# Editing a nanobody against a BrnT family toxin

An arginine, set among hydrophobic residues on the target's strands, distinguishes this site on a BrnT family toxin from Alphaproteobacteria. The binder is a 118-residue nanobody.

Target sequence: MLEWDENKSRKCLEDQGFDFSIAYDFDFTTAVIFTDDRKDYGEIRYKAFNMIGIVLYNVVFTRRGENIRIISIRRVHKKEGKHYGF

Starting nanobody: QVQLVETGGGLVQAGGSLRLSCATSGFTTSIIIMGWYRQAPGKERELVASITYNGDTGYADSVKGRFTISRDNAKNTISLEMNSLKPDDTAVYYCNIMIFSGDLTQNWGQGTQVTVSS

The two are predicted to dock like this:
Amino acid sequence: MLEWDENKSRKCLEDQGFDFSIAYDFDFTTAVIFTDDRKDYGEIRYKAFNMIGIVLYNVVFTRRGENIRIISIRRVHKKEGKHYGF
Amino acid sequence: QVQLVETGGGLVQAGGSLRLSCATSGFTTSIIIMGWYRQAPGKERELVASITYNGDTGYADSVKGRFTISRDNAKNTISLEMNSLKPDDTAVYYCNIMIFSGDLTQNWGQGTQVTVSS
Repeated sequence: MLEWDENKSRKCLEDQGFDFSIAYDFDFTTAVIFTDDRKDYGEIRYKAFNMIGIVLYNVVFTRRGENIRIISIRRVHKKEGKHYGF
Repeated sequence: QVQLVETGGGLVQAGGSLRLSCATSGFTTSIIIMGWYRQAPGKERELVASITYNGDTGYADSVKGRFTISRDNAKNTISLEMNSLKPDDTAVYYCNIMIFSGDLTQNWGQGTQVTVSS
């Protein structure tokens, strides 16, 4: 079950033109997924990269009990995408 | 249909080593992340180590440098090599997989006890 901070989702909509519900359109099975275990987070996070349509996205998420929490979503520049095979 | 069975738990002296294994069955290409969790008495379950389907690993700070997660695609197993074990590592260890099928969901094993004596 996906969850997120509604204030962050609203800010994403204001700043980027989409809210976090776009994660339901994101195909995690073909995404390139990295683990981010930096200790200043206090938790392990995952960064997933994939296309929705012609736009590359980065979905950052983590585990919260039985739910999966979306931390952030951003558009990804083509140059950065090349590093992940996009 | 996806099933997870942990093995390799037991009693070990501090400073010793154990290797946990998780056999998966009903495995599909939709499994995106695999991991090991632990739960000590009176504590919340915590993620210890994870590995993505493409081999990217992560570790809790408390086990970095001591524990190694790995995946054997040919045998459909996920392993946790635990070295330099401490009494604080005593817990039930659970294998977990994260699956995407229209939503992100999780599947858990039954757990295996690891006890580290001083």

All structures and binding changes here are computed, and none is confirmed by measurement. Numbering runs sequentially along each chain, without an antibody scheme. Edits always belong to the binder and are made on the parent sequence, the best design so far.

## Mutant 1

What would you expect from Y53K, N54E, M98L and F100Y together?

Result: Stronger predicted binding. In CDR2, K53 keeps the hydrogen bond to the target's A31 backbone but stops touching I33, while E54 now packs on target V32 and I33 and bonds to the I33 backbone. In CDR3, L98 retains target I68 but releases F61 and R63. Y100 preserves the packing on target D27, F28 and T29 and adds a bond to the F26 backbone. The new bonds may help, though no edit is isolated. All four enter the parent sequence.

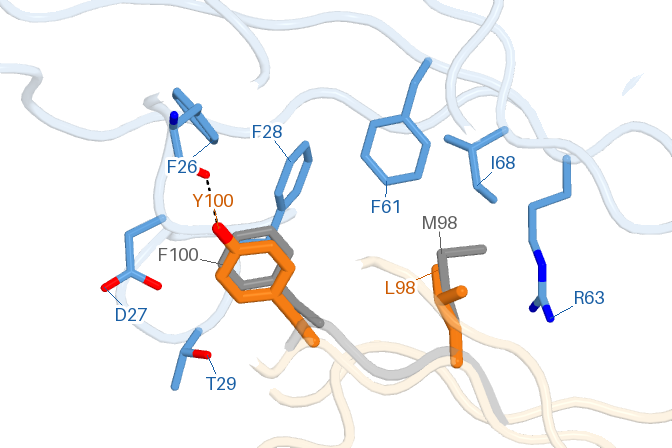
F100Y and M98L near target F26 to T29, F61, R63 and I68, with old side chains gray, new ones orange and target residues blue. The close-ups each come from a single predicted structure, whose polar contacts are dashed; the text counts only contacts that most of the models share.

## Mutant 2

How would you characterise the effect of E54N, Y100R, D103G and Q106E?

Result: Unfavourable, as modelled binding suffers. N54 loses target V32, and R100 keeps only target T29. G103 gives up a marginal contact. E106, in CDR3, forms a salt bridge with target R63 but drops its bond to the G65 backbone. The new charge pair apparently cannot offset the losses.

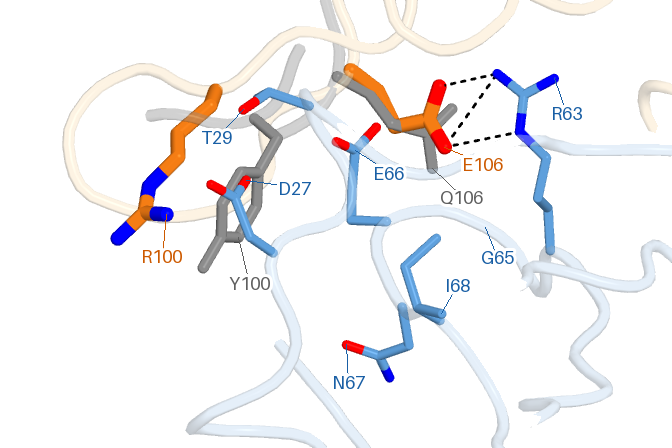
Y100R and Q106E near target D27, T29, R63 and E66.

## Mutant 3

If the binder carried K53S, Y100R, D103G and L104F, would it be predicted to bind more strongly?

Result: No, it is predicted to weaken greatly. In the parent sequence, K53 bonds to target A31, Y100 covers the F26 to T29 loop, and L104 rests on target F28 and I68. The mutant has no reliable docked structure, so contacts cannot identify the cause.

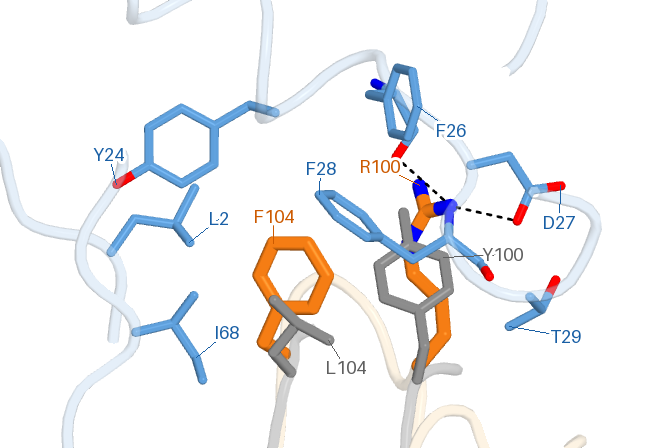
Y100R and L104F near target L2, F28, T29 and I68.

## Mutant 4

Does Y100A make a better or a worse binder?

Result: Neither; predicted binding stays comparable. Alanine gives up target F26 and D27 but still touches F28 and T29, and its backbone bonds to T29. The ring therefore seems dispensable. The parent sequence keeps Y100.

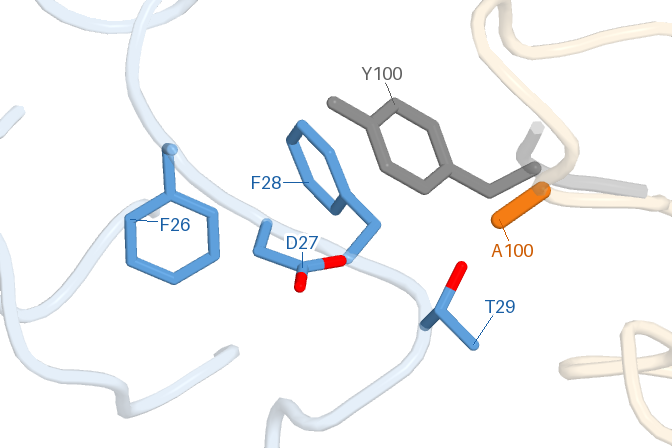
Y100A beside target F26, D27, F28 and T29.

## Mutant 5

Hypothetically, would L98Q make the binder worse or better?

Result: Far worse, by prediction. Leucine packs on target I68, whereas glutamine only grazes R63. Binder framework residues Y37 and K64 also lose hydrogen bonds, to target R63 and D37 respectively. A polar amide probably suits this hydrophobic spot poorly.

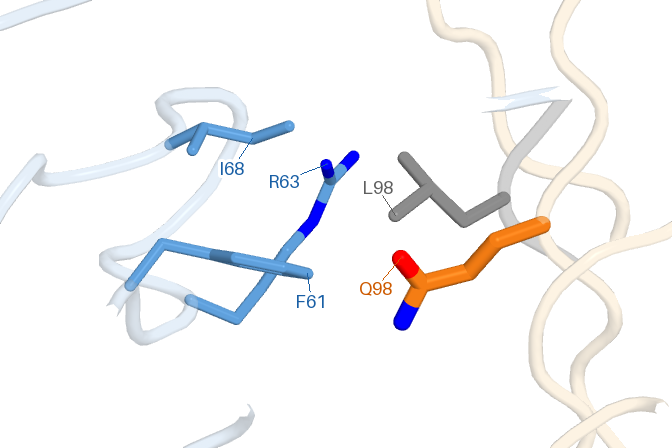
L98Q among target F61, R63 and I68.

## Mutant 6

What would you expect if S30G and D56S were applied?

Result: Expect stronger binding. G30, in CDR1, sheds a faint contact with target T29. In CDR2, S56 still packs on target F34 and bonds to the T35 backbone, and it trades a bond from its own backbone for one to the T35 side chain. A small hydroxyl may suit this strand, but either edit could be responsible. Both join the parent sequence.

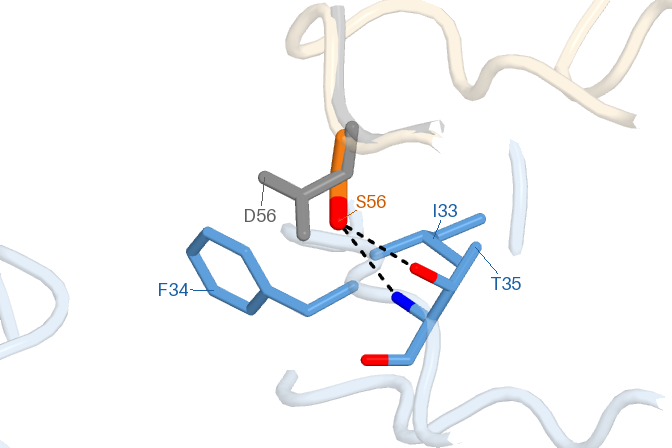
D56S beside target I33, F34 and T35.

## Mutant 7

Characterise the effect of Y59R with N96G.

Result: Unfavourable in the prediction. The backbone bond from CDR2 position 59 to target D37 disappears, and the arginine only brushes I44. In CDR3, glycine cannot replace the hydrogen bond from N96 to target R63. Binder D61 also approaches the like-charged target D40. Any of these could contribute.

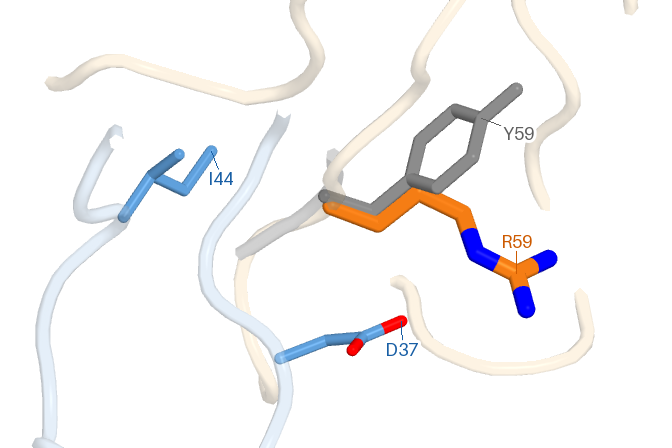
Y59R near target D37 and I44.

## Mutant 8

Would E54N, Y100R, T105R and Q106E together strengthen predicted binding?

Result: No, they are predicted to weaken it sharply. N54 keeps its bond to the target's I33 backbone but packs only on V32. R100 leaves the target loop, and R105, previously near target M1, merely skims E66. E106 loses the bonds to target R63 and G65 and forms no salt bridge this time. CDR3 appears to lose its hold.

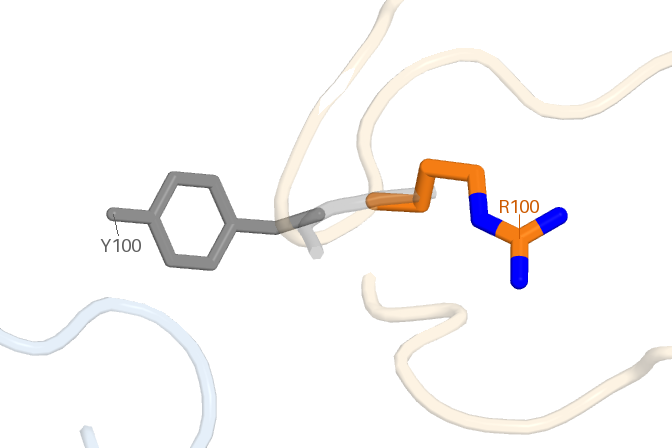
Y100R with the old binder laid onto the new pose, and no target residue close enough to draw.

## Mutant 9

Can you assess whether L98F with Y100R gives a better or a worse binder?

Result: A much worse one, as computed. F98 touches target R63 and I68 just as leucine does, but binder Y37 loses its hold on R63, perhaps through crowding. R100 abandons most of the loop and scarcely reaches target T29. The blame cannot be divided.

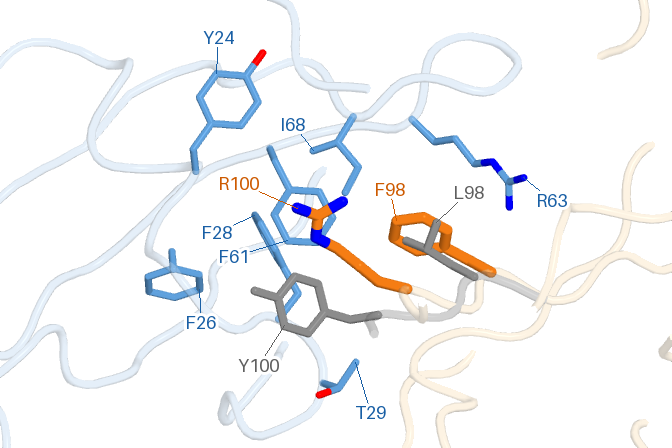
L98F and Y100R near target F28, T29, R63 and I68.

## Mutant 10

Suppose the binder had T52Y and S56Q: worse or better?

Result: Predicted to be far worse. In CDR2, T52 bonds to the target's I33 backbone and nestles against I33, F34 and Y46, while S56 bonds to T35. Both replacements are larger and may not fit, but the mutant yields no dependable pose to check.

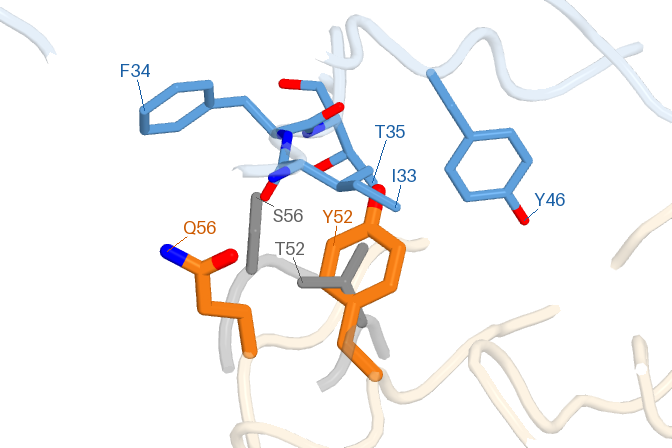
T52Y and S56Q near target I33, F34, T35 and Y46.

## Mutant 11

What should you expect from E54G with Y100F?

Result: Expect weaker binding. G54 loses target V32 and I33, and binder T52 releases target F34 and Y46. F100 keeps its packing, missing only the bond to target F26. Since alanine is tolerated at 100 in an earlier parent sequence, E54G is the likelier cause.

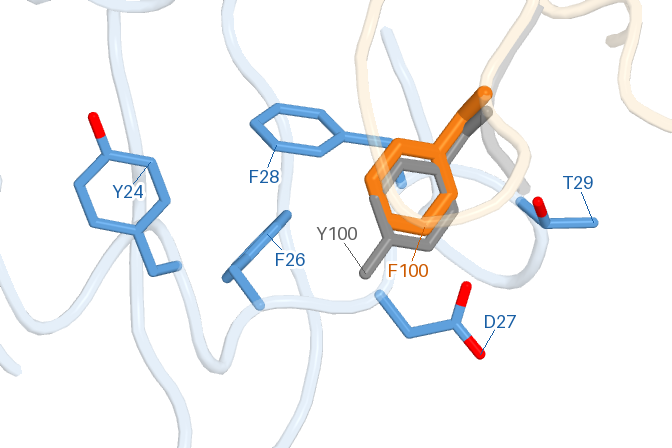
Y100F beside target F26, D27, F28 and T29.

## Mutant 12

How would you describe the effect of S50R with L104I?

Result: Very unfavourable for modelled binding. In the parent sequence, S50 in CDR2 packs on and bonds to target Y46, and L104 contacts target M1, F28 and I68. One edit adds bulk and charge, and the other moves a branch point. With no trustworthy pose, this mutant cannot separate them.

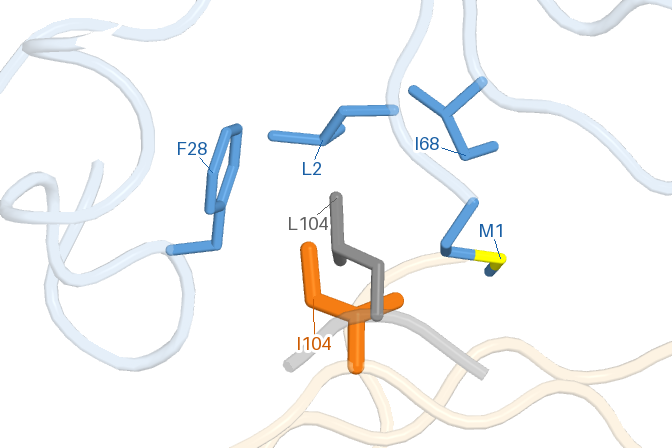
L104I near target M1, L2, F28 and I68, with the mutant laid onto the earlier pose.

## Mutant 13

With E54I and L104N, would predicted binding get stronger?

Result: No, it is predicted to weaken. I54 packs on target V32, I33 and F34, but its side chain cannot hydrogen bond, and the link to the I33 backbone goes. N104 leaves target M1, F28 and I68 for E66. Each edit plausibly mismatches its surroundings.

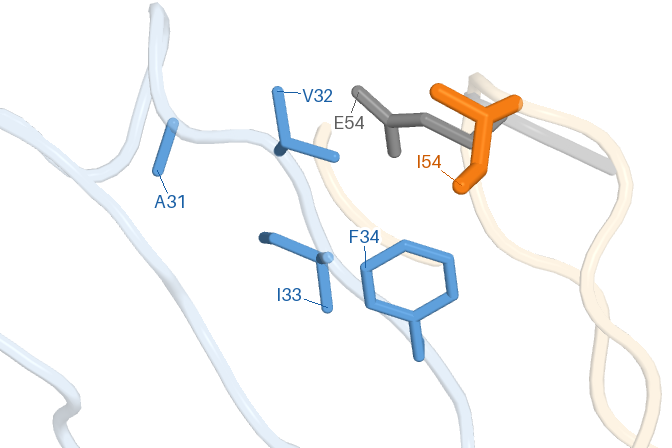
E54I beside target A31, V32, I33 and F34.

## Mutant 14

Does S50R alone give a better or a worse binder?

Result: A far worse binder in the model. Serine fits closely against target Y46, where a long, charged arginine probably lacks room, though no credible pose emerges to show it. This edit could by itself account for mutant 12, leaving L104I unjudged.

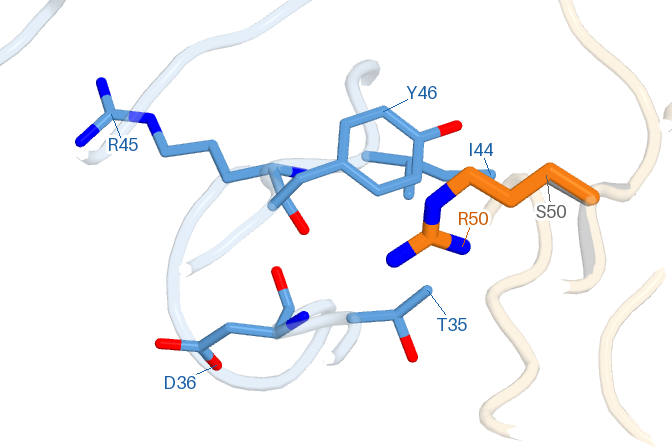
S50R near target T35, I44 and Y46, with the mutant laid onto the earlier pose.

## Mutant 15

Hypothetically, would L104F alone make the binder worse or better?

Result: Better, by prediction. Phenylalanine keeps target F28 and I68 and contacts L2 in place of M1. The ring probably fills this hydrophobic patch more fully, outweighing the contacts that binder K53 and K64 lose. Mutant 3's decline thus likely involves its other edits. F104 enters the parent sequence.

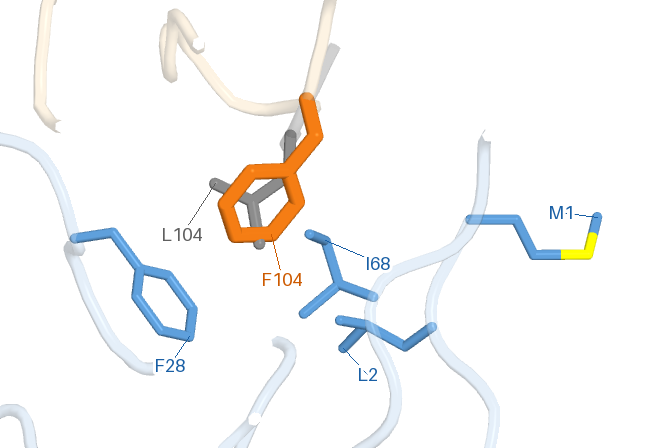
L104F among target M1, L2, F28 and I68.

## Mutant 16

What would you expect from F104Y?

Result: Weaker binding is expected. Tyrosine retains target F28 and I68 but loses L2, and binder Y100 loses its bond to target F26. The added hydroxyl seems ill suited to such nonpolar surroundings.

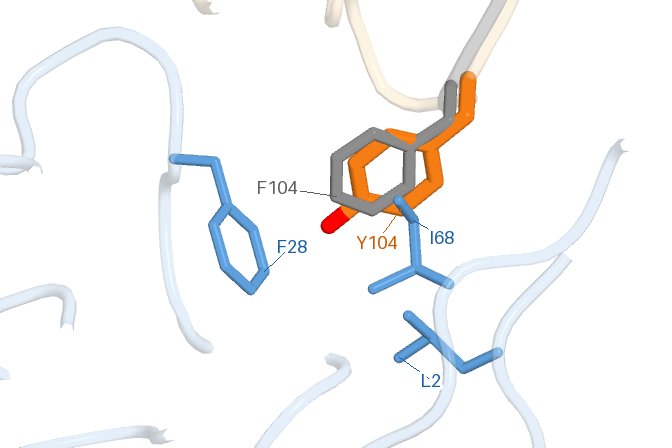
F104Y among target L2, F28 and I68.

## Mutant 17

Characterise the combined effect of I32G, E54A, S56H and Q106Y.

Result: Strongly unfavourable for predicted binding. The edits remove CDR1's I32, which packs on target F28 and I33, and replace side chains that bond to target I33, T35, R63 and G65. No convincing complex forms, so their separate effects are unknown.

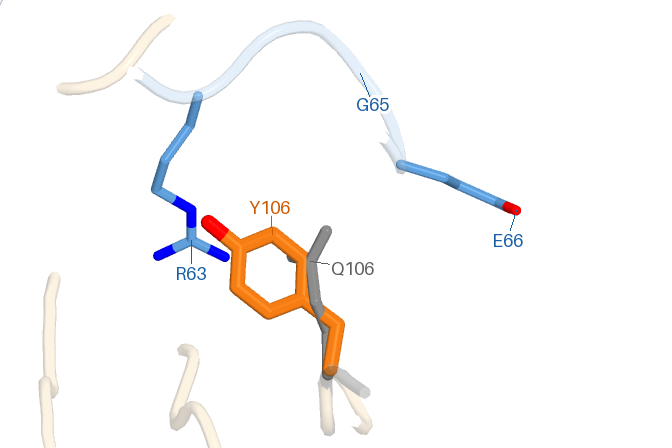
Q106Y near target R63, G65 and E66, with the mutant laid onto the earlier pose.

## Mutant 18

If the binder carried G58S and L98P, would predicted binding strengthen?

Result: No, it is predicted to fall steeply. G58, in CDR2, lies lightly against target T35 and I44, while L98 packs on target R63 and I68. Proline could distort CDR3 and serine could crowd CDR2, but no reliable pose tests either idea.

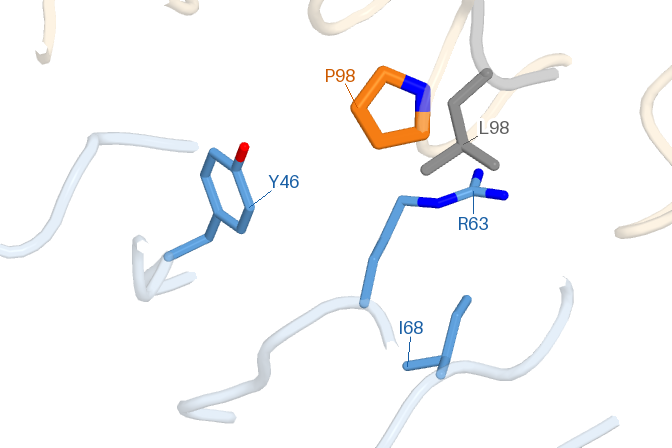
L98P near target Y46, R63 and I68.

## What this target wants

The best design is mutant 15, carrying S30G, Y53K, N54E, D56S, M98L, F100Y and L104F. It has a confidently modelled interface and is predicted to bind far better than the start.

Final sequence: QVQLVETGGGLVQAGGSLRLSCATSGFTTGIIIMGWYRQAPGKERELVASITKEGSTGYADSVKGRFTISRDNAKNTISLEMNSLKPDDTAVYYCNILIYSGDFTQNWGQGTQVTVSS

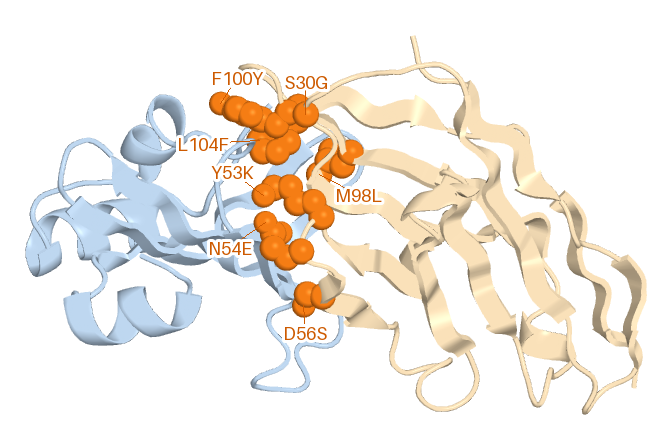
The final complex, with the target pale blue, the binder pale orange and side chains that differ from the start as orange spheres.

The predictions favor hydrophobic CDR3 side chains around target I68: leucine over glutamine at 98, and phenylalanine over leucine or tyrosine at 104, facing target L2 and F28. Binder I32 and I33 add nonpolar packing, while Y37, N96 and Q106 hydrogen bond to target R63.

Along the target's V32 to T35 strand and Y46, they favor small hydroxyl residues at 50, 52 and 56, and a glutamate at 54 that both packs and bonds. Only position 50 has single-edit evidence among these. Position 100 accepts tyrosine or alanine.

The predictions argue against arginine at 50 and polar groups at 98 or 104. Arginine at 100, bulk at 52 and 56, and removal of the hydrogen bonds to target R63 also look risky, though each appears only alongside other edits.